# Design review: a minibinder for an actinomycete glycolipid-binding domain-containing protein

The starting design is an 86-residue minibinder that lays its second and third helices across loops and strands of its target, a glycolipid-binding domain-containing protein from Actinomycetes. No experiment stands behind the structures or binding outcomes here; both are computed predictions.

Target sequence, possibly one domain of the protein: MPRALLWDRMVEVGTDLSLVDLRADLLVARGQVVAAEPVAHACRYTLKTSDGFATDTLTVESEGAGWQREVRLERSGSSWRVTTSEQGKFGSVQLPGIVDPGRLAGVLDVDLEATALTNTLPIRRLGLLGAAPGTAHTVPIAWVRVPSLQVIPVEQTYTVIDEDTIRYSSGSFTADLTVDKDGFVVNYPGFASLIS

Starting binder sequence: GIIDRLLRYLEEIKRGYEPTEPHEFAFRAYRGLLERFKASGDPEKILKELKDLENALTHIHERRGWDPRVVREVYERLAAFFRANS

The two are predicted to dock like this:
């Protein structure tokens, strides 16, 4: 089922568009973000999951004035291959990708910082839609920073609050996400709101 | 209206802060929220949305290695002004 999801970004001003083909047990998406913060940039991505919404591949390109970066994350079983390219001078100490992709062993989800799309991945993979209030899972995530495209393994917790509200936690940060019946974010308080 | 008064007060608050990148970012974000409220017109929700923004900005400031104190101080002043004038 094709969907076009457009989020208005509030605190890091810009727009976030995802073109999603959602199926019963997987999704495929293409997206693009245009953003002013931290510097003016464009970010484009393609995302494919395997059966059960586990991430198969994520390719991200970011670009701004005089620079371009790209990262490709590919999962095979419990292991990951991460490849990068870069042209021009971005001026960040953070390099794209990850030095030791073995640190991603066992990760099944990506979190692309630029978009609210990827929050749907653990929500659907963990069966949280329709789960009882209080259901919670802490899972490892491959977090992809934007625009640097640095990849960091992190832990995130998703907790069911009620039928349309799922609490996201990472470190000391928490936010109650409003989601639709398919698990796409409708409101990420303070960060993004679905327009379409 | 109350939103226009909040926007004017935000600019008064800003004059008391050095124009550093963290400060300018915080003030742009609060101004953006108030401008959106000017269009929507539901004052009952403004305190909640100010708090949601304060939470989001605190997170971003911490991720960037910035002191988030300005974020809380601006929130507190705007919320107090709204309560006193609505």
């Amino acid at each position: 089922m094709p969907r076009a999801l457009l989020w208005d970004r509030m605190v890091e001003v810009g727009t976030d568009l995802s073109l999603v083909d959602l199926r019963a047990d997987l999704l495929v998406a293409r997206g693009q973000v245009v953003a002013a913060e931290p510097v003016a940039h464009a970010c484009r991505y393609t995302l494919k999951t395997s059966d059960g919404f586990a991430t198969d591949t994520l390719t991200v390109e970011s670009e701004g004035a005089g620079w371009q970066r790209e990262v490709r994350l590919e999962r095979s079983g419990s292991s990951w291959r991460v490849t990068t390219s870069e042209q021009g001078k971005f001026g960040s100490v953070q390099l794209p990708g990850i030095v030791d992709p073995g640190r991603l062993a066992g990760v099944l989800d990506v979190d692309l910082e630029a978009t609210a799309l990827t929050n749907t991945l653990p929500i659907r993979r963990l069966g949280l839609l329709g789960a009882a209030p209080g259901t919670a899972h802490t899972v490892p995530i491959a977090w992809v920073r934007v625009p640097s495209l640095q990849v960091i393994p992190v832990e995130q917790t998703y907790t069911v609050i009620d039928e349309d509200t799922i609490r996201y936690s990472s470190g000391s940060f928490t936010a109650d996400l409003t989601v639709d019946k398919d698990g796409f974010v409708v409101n990420y308080p303070g960060f993004a709101s679905l327009i379409s | 209206g109350i939103i226009d008064r909040l926007l004017r007060y935000l600019e008064e608050i800003k004059r008391g802060y050095e124009p550093t990148e963290p400060h300018e970012f915080a003030f742009r974000a609060y101004r953006g929220l108030l401008e959106r409220f000017k269009a929507s017109g539901d004052p009952e929700k403004i305190l909640k949305e100010l708090k949601d923004l304060e939470n989001a900005l605190t997170h971003i400031h911490e991720r960037r290695g910035w002191d988030p104190r300005v974020v809380r101080e601006v929130y507190e002043r705007l919320a107090a002004f709204f309560r006193a004038n609505s």

On binder helix 2, F25 rests on target V11, E12 and E37, while R28 and R36 form salt bridges with target E37 and D8, respectively. Helix 3 sets L53, L57 and I60 against target V11, D52 and A56 against the target's P189–F191 stretch, and N55 and H59 against target F173. Farther along, R63 pairs with target E113 and R64 with target E12.

Each mutant is made from, and compared with, the best design so far, called the incumbent. All mutations are in the binder, and target residues are identified as such.

## 1. R63→Q

R63, on helix 3, forms a salt bridge with target E113 and leans on target W143. The R63→Q mutant's affinity is estimated to be close to that of the incumbent, which stays. Glutamine keeps the tryptophan contact but gives up the charge pair, suggesting that this salt bridge adds little.

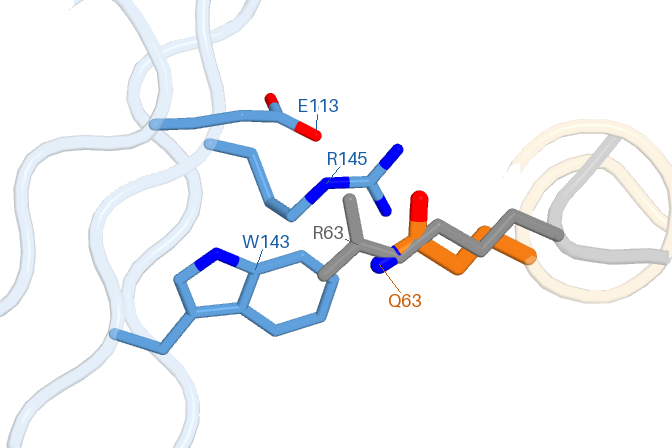
R63→Q beside target E113, W143 and R145, with the old side chain in gray, the new one in orange and target residues in blue. Dashes in these pictures mark polar contacts in a single prediction; the description keeps to bonds found in a majority of the models.

## 2. A56→T

A56, on helix 3, sits against target G190 and F191. Compared with the incumbent, A56→T produces far looser predicted binding. Threonine keeps both contacts and adds a hydrogen bond to the backbone of target P189, but L53 and L57 come off target V11. The branched side chain probably props the helix away from the surface, at a cost the new bond cannot repay.

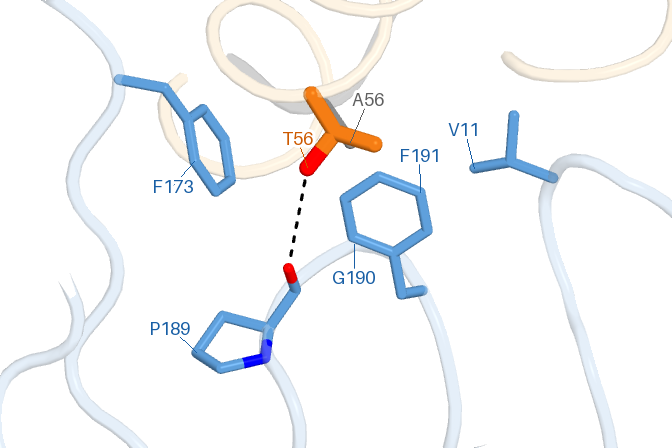
A56→T with target V11, F173, P189, G190 and F191.

## 3. R36→H

R36, on helix 2, pairs with target D8 and lies against target M10. The complex bearing R36→H is predicted to be far looser than the incumbent's. The mutant cannot be placed reliably, so its contacts are unknown. Histidine is shorter and mostly uncharged, and may be unable to stand in for arginine's reach.

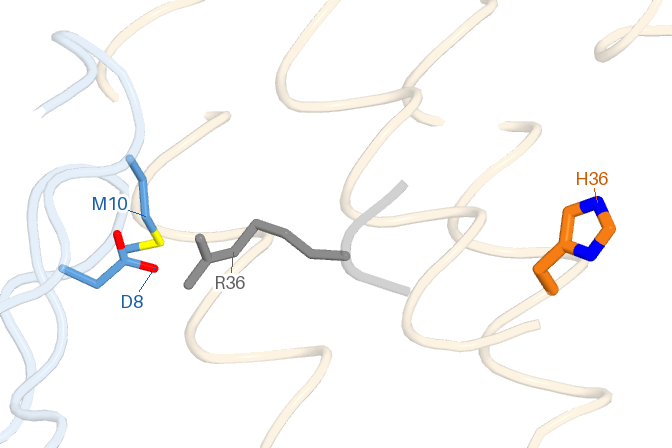
R36→H laid onto the incumbent's pose, with target D8 and M10.

## 4. I60→R

I60, on helix 3, nestles among target V11, E12 and F191. Under I60→R, computed affinity moves sharply downward. Arginine forms salt bridges with target E12 and E113 and still meets target F191, but both it and L53 lose target V11. Charge pairs apparently cannot replace a compact nonpolar fit here.

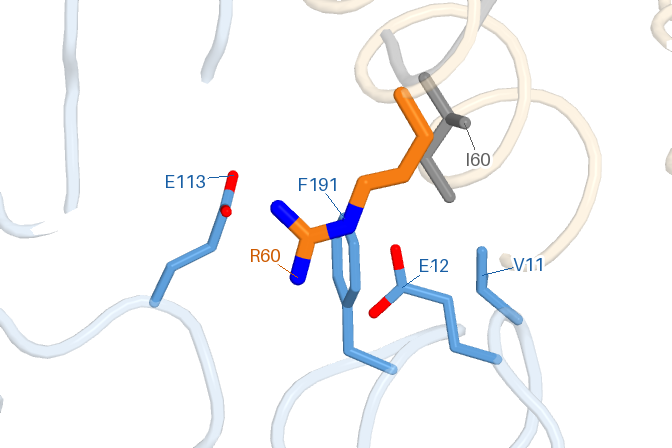
I60→R with target V11, E12, E113 and F191.

## 5. N55→F

N55, on helix 3, touches target F173 and hydrogen-bonds to the backbone of target T174. The N55→F mutant is predicted to bind much less strongly than the incumbent. No dependable pose emerges. Phenylalanine's side chain cannot make that hydrogen bond, which is a plausible cause.

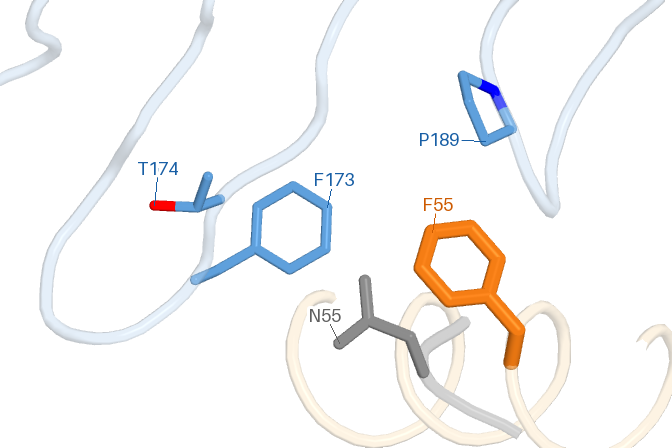
N55→F with target F173, T174 and P189.

## 6. A29→T

A29, on helix 2, only grazes target V11. The A29→T mutant's affinity is estimated to be near the incumbent's, and the mutation is not kept. Threonine makes fuller contact with the valine, so there seems to be room for a slightly larger residue but little reward for it.

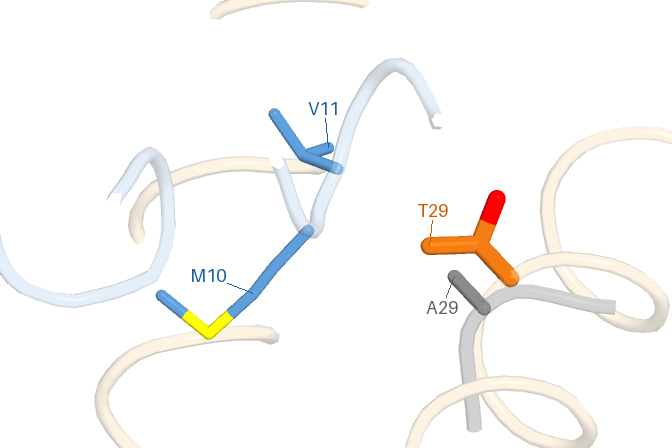
A29→T with target M10 and V11.

## 7. E62→S

E62, on helix 3, has a glancing contact with target S172. E62→S produces equivalent predicted binding, and the incumbent stands. Serine makes no lasting contact with the target, as suits a peripheral position. The salt bridge between R36 and target D8 also disappears, hinting that this pair is dispensable.

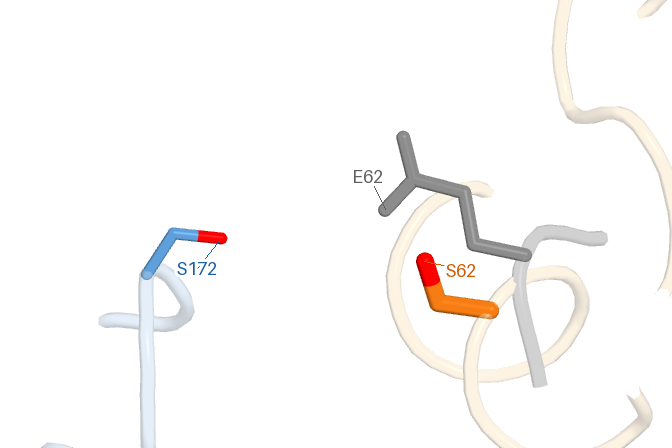
E62→S with target S172.

## 8. N55→S

N55 reaches a target strand, meeting the F173 side chain and the T174 backbone there. With N55→S, the complex is expected to be far looser than the incumbent's. Serine loses the hydrogen bond and hardly reaches target F173. Elsewhere, H59 gains target F191 and R63 loses its salt bridge to target E113. Serine is polar but probably too short to span the gap.

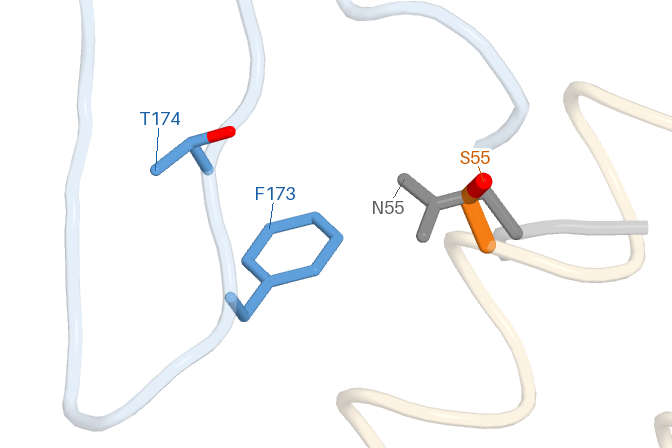
N55→S with target F173 and T174.

## 9. L57→A

L57, on helix 3, presses on target V11. Under L57→A, predicted affinity moves upward, and this mutant becomes the incumbent. Alanine only brushes the valine, but A56 now meets target V11 and H59 meets target F191. Removing bulk seems to let neighboring residues settle onto the target.

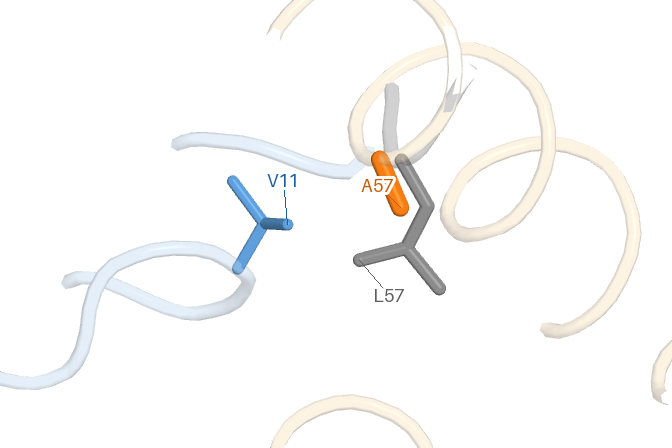
L57→A with target V11.

## 10. A56→W

In the new incumbent, A56 contacts target V11, G190 and F191. The A56→W mutant is modelled as binding far less strongly. Tryptophan keeps those partners and adds target Y188, but H59 loses target F191, and I60 loses target E12 and F191. As with threonine, extra volume here probably displaces the rest of helix 3.

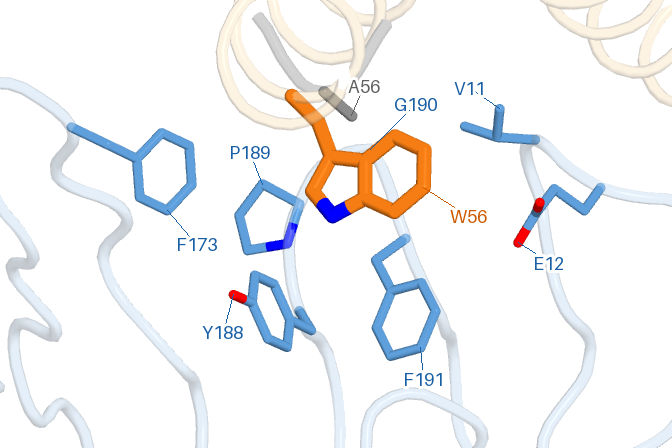
A56→W with target V11, Y188, G190, F191 and their neighbors.

## 11. F25→N

F25, on helix 2, covers target V11, E12 and E37. The F25→N mutant's affinity is estimated to be lower than the incumbent's. Asparagine trades that packing for a hydrogen bond to the backbone of target V11. A29 and A57 gain contact with that valine while A56 loses it, and R64 reaches target P38. The ring's broad coverage appears to be worth more than these replacements.

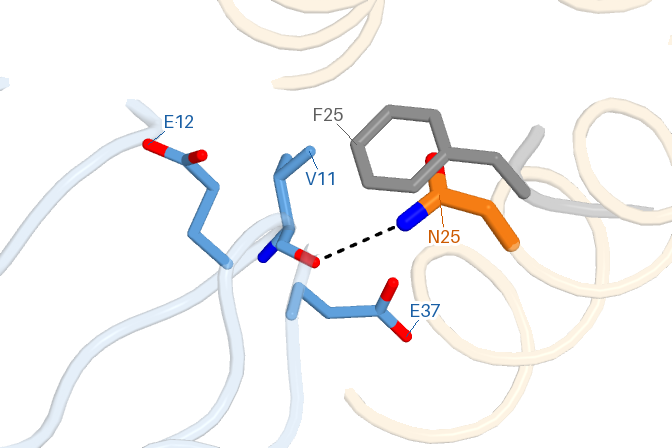
F25→N with target V11, E12 and E37.

## 12. N55→Y

In this incumbent, N55 engages the target through its hydrogen bond to the backbone of target T174. N55→Y produces looser predicted binding. Tyrosine also bonds to that backbone and lies against target F173, while A29 gains target V11 and H59 loses target F191. The bond alone seems insufficient, perhaps because the large ring disturbs nearby packing.

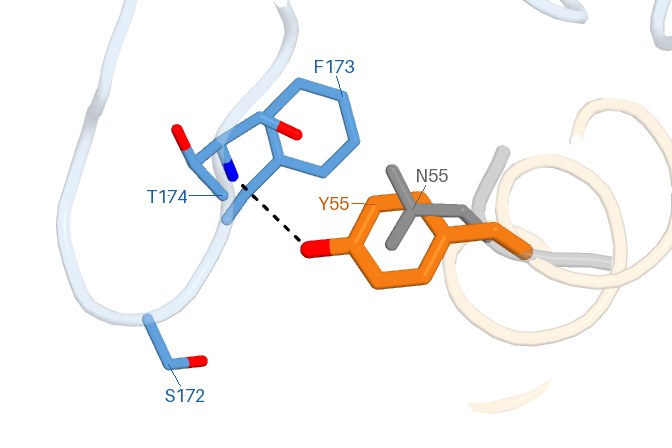
N55→Y with target S172, F173 and T174.

## 13. I60→W

I60 now rests on target E12 and F191. The complex bearing I60→W is predicted to be far looser than the incumbent's. Tryptophan retains both partners and adds target V11 and E113, so the contacts alone do not explain the drop. Crowding is a reasonable guess.

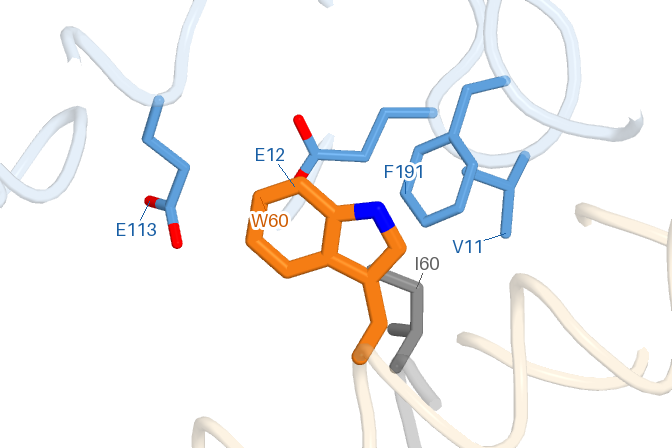
I60→W with target V11, E12, E113 and F191.

## 14. R63→W

R63 still pairs with target E113 and touches target W143. Under R63→W, computed affinity hardly moves, and the incumbent stays. Like glutamine, the new side chain keeps target W143 and loses the salt bridge. This position appears to tolerate quite different chemistries.

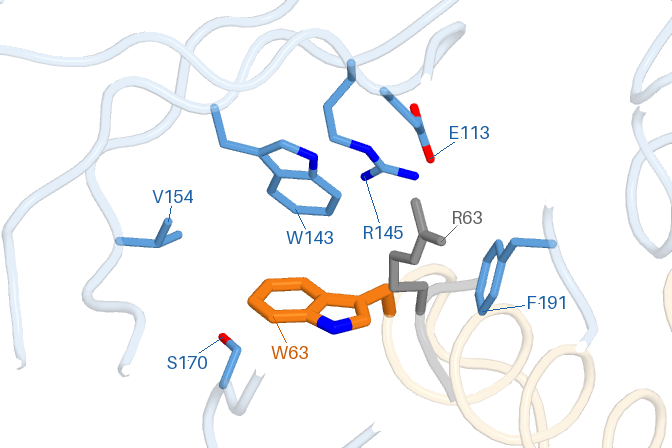
R63→W with target E113, W143, R145 and nearby residues.

## 15. L53→T

L53, on helix 3, bears on target V11. The L53→T mutant is predicted to bind more strongly than the incumbent and replaces it, carrying L57→A along. Threonine makes only faint contact with the valine, while A29 now packs against it. As at position 57, a smaller side chain may let this target loop sit better between the helices.

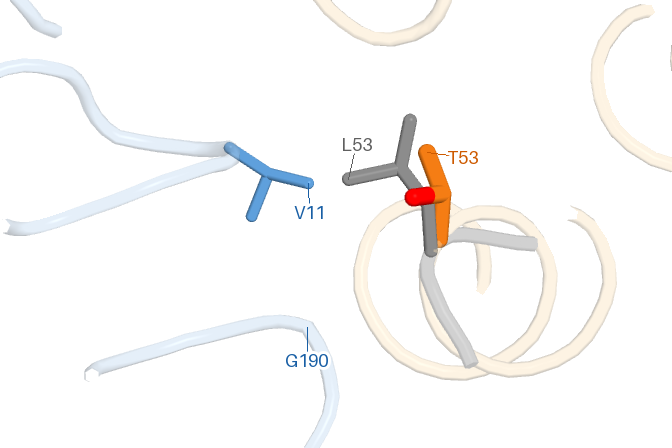
L53→T with target V11 and G190.

## 16. R36→M

In this incumbent, R36 lies against target M10 with no salt bridge to target D8. The R36→M mutant's affinity is estimated to be far lower. Methionine holds no stable contact with the target, and target V11 gains I60 but loses A56. A long nonpolar chain is apparently not enough, which points to a role for arginine's charged tip.

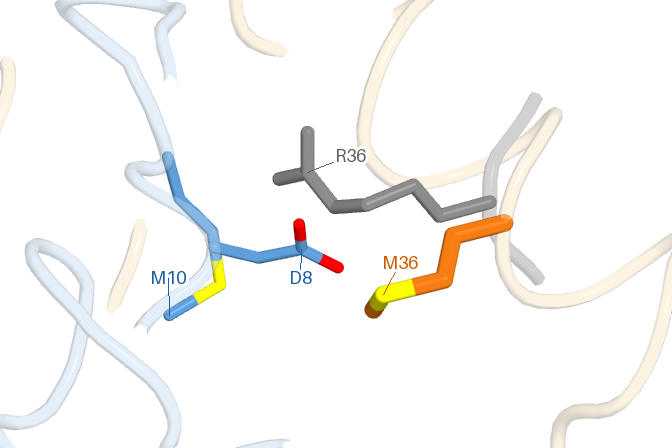
R36→M with target D8 and M10.

## 17. R36→S

The same R36, resting on target M10, now becomes serine. Compared with the incumbent, R36→S produces much looser predicted binding. Serine finds no consistent partner, and I60 picks up target V11. Arginine's reach or its charge near an acidic surface may matter, though the contacts do not fully explain so large a loss.

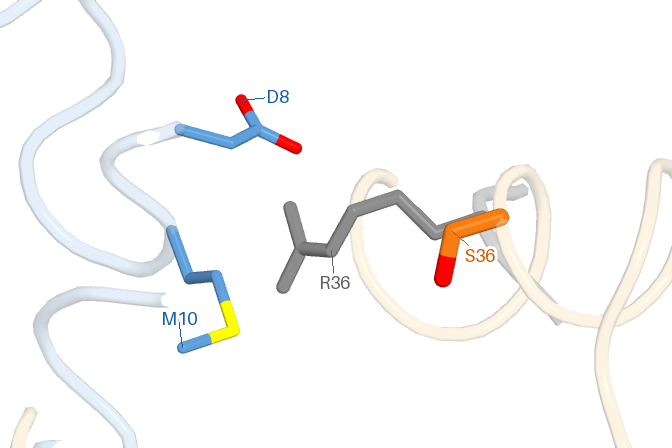
R36→S with target D8 and M10.

## 18. I60→V

I60 sits against target E12 and F191. The complex bearing I60→V is predicted to be tighter than the incumbent's, and the mutation is kept. Valine has the same partners, so the contacts give no direct explanation. Being one carbon smaller while still branched and nonpolar, it may fit a confined site more easily.

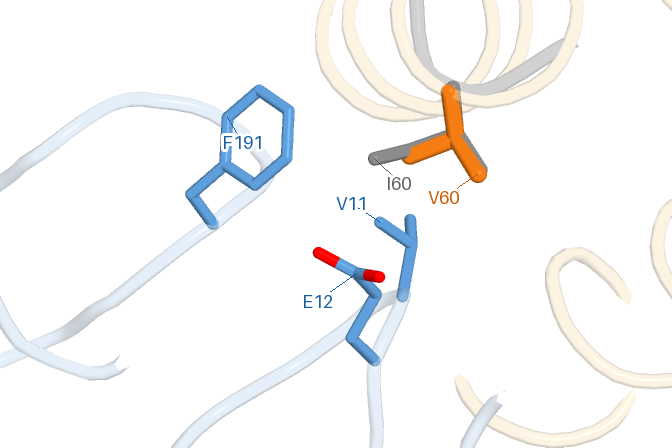
I60→V with target V11, E12 and F191.

## The resulting design

The best design in the series combines L53→T, L57→A and I60→V. Its predicted binding is far better than that of the starting design, and its interface is modelled with confidence.

Final binder sequence: GIIDRLLRYLEEIKRGYEPTEPHEFAFRAYRGLLERFKASGDPEKILKELKDTENAATHVHERRGWDPRVVREVYERLAAFFRANS

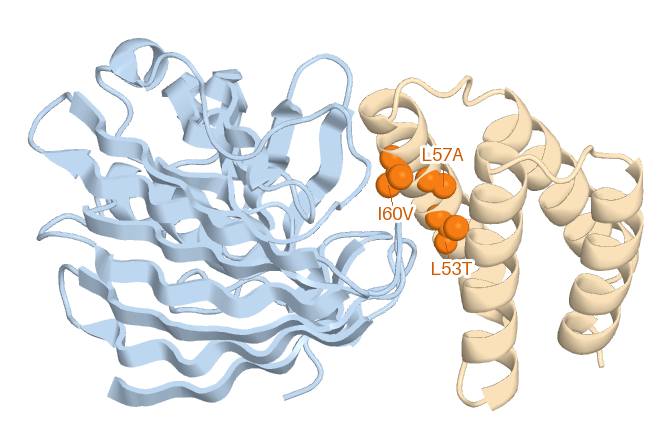
The whole final complex, with the target in pale blue, the binder in pale orange and the side chains that differ from the start as orange spheres.

## What this target wants from a binder

The predictions favor compact side chains where helix 3 faces target V11 and the target's P189–F191 stretch: threonine at 53, alanine at 56 and 57, and valine at 60. Around them, they favor phenylalanine at 25 spanning target V11, E12 and E37, arginine at 36 against target M10, and asparagine at 55 bonding to the backbone of target T174.

Binder positions 29, 62 and 63 tolerate the substitutions tried. R28, D52, H59 and R64 also contact the target in the final model, but their importance is untested.

The predictions argue against enlarging position 56, putting a bulky or long charged residue at 60, or replacing F25, R36 or N55 with the alternatives tried. Added hydrogen bonds and salt bridges are a poor guide on this surface, where every predicted gain comes from a smaller side chain on helix 3.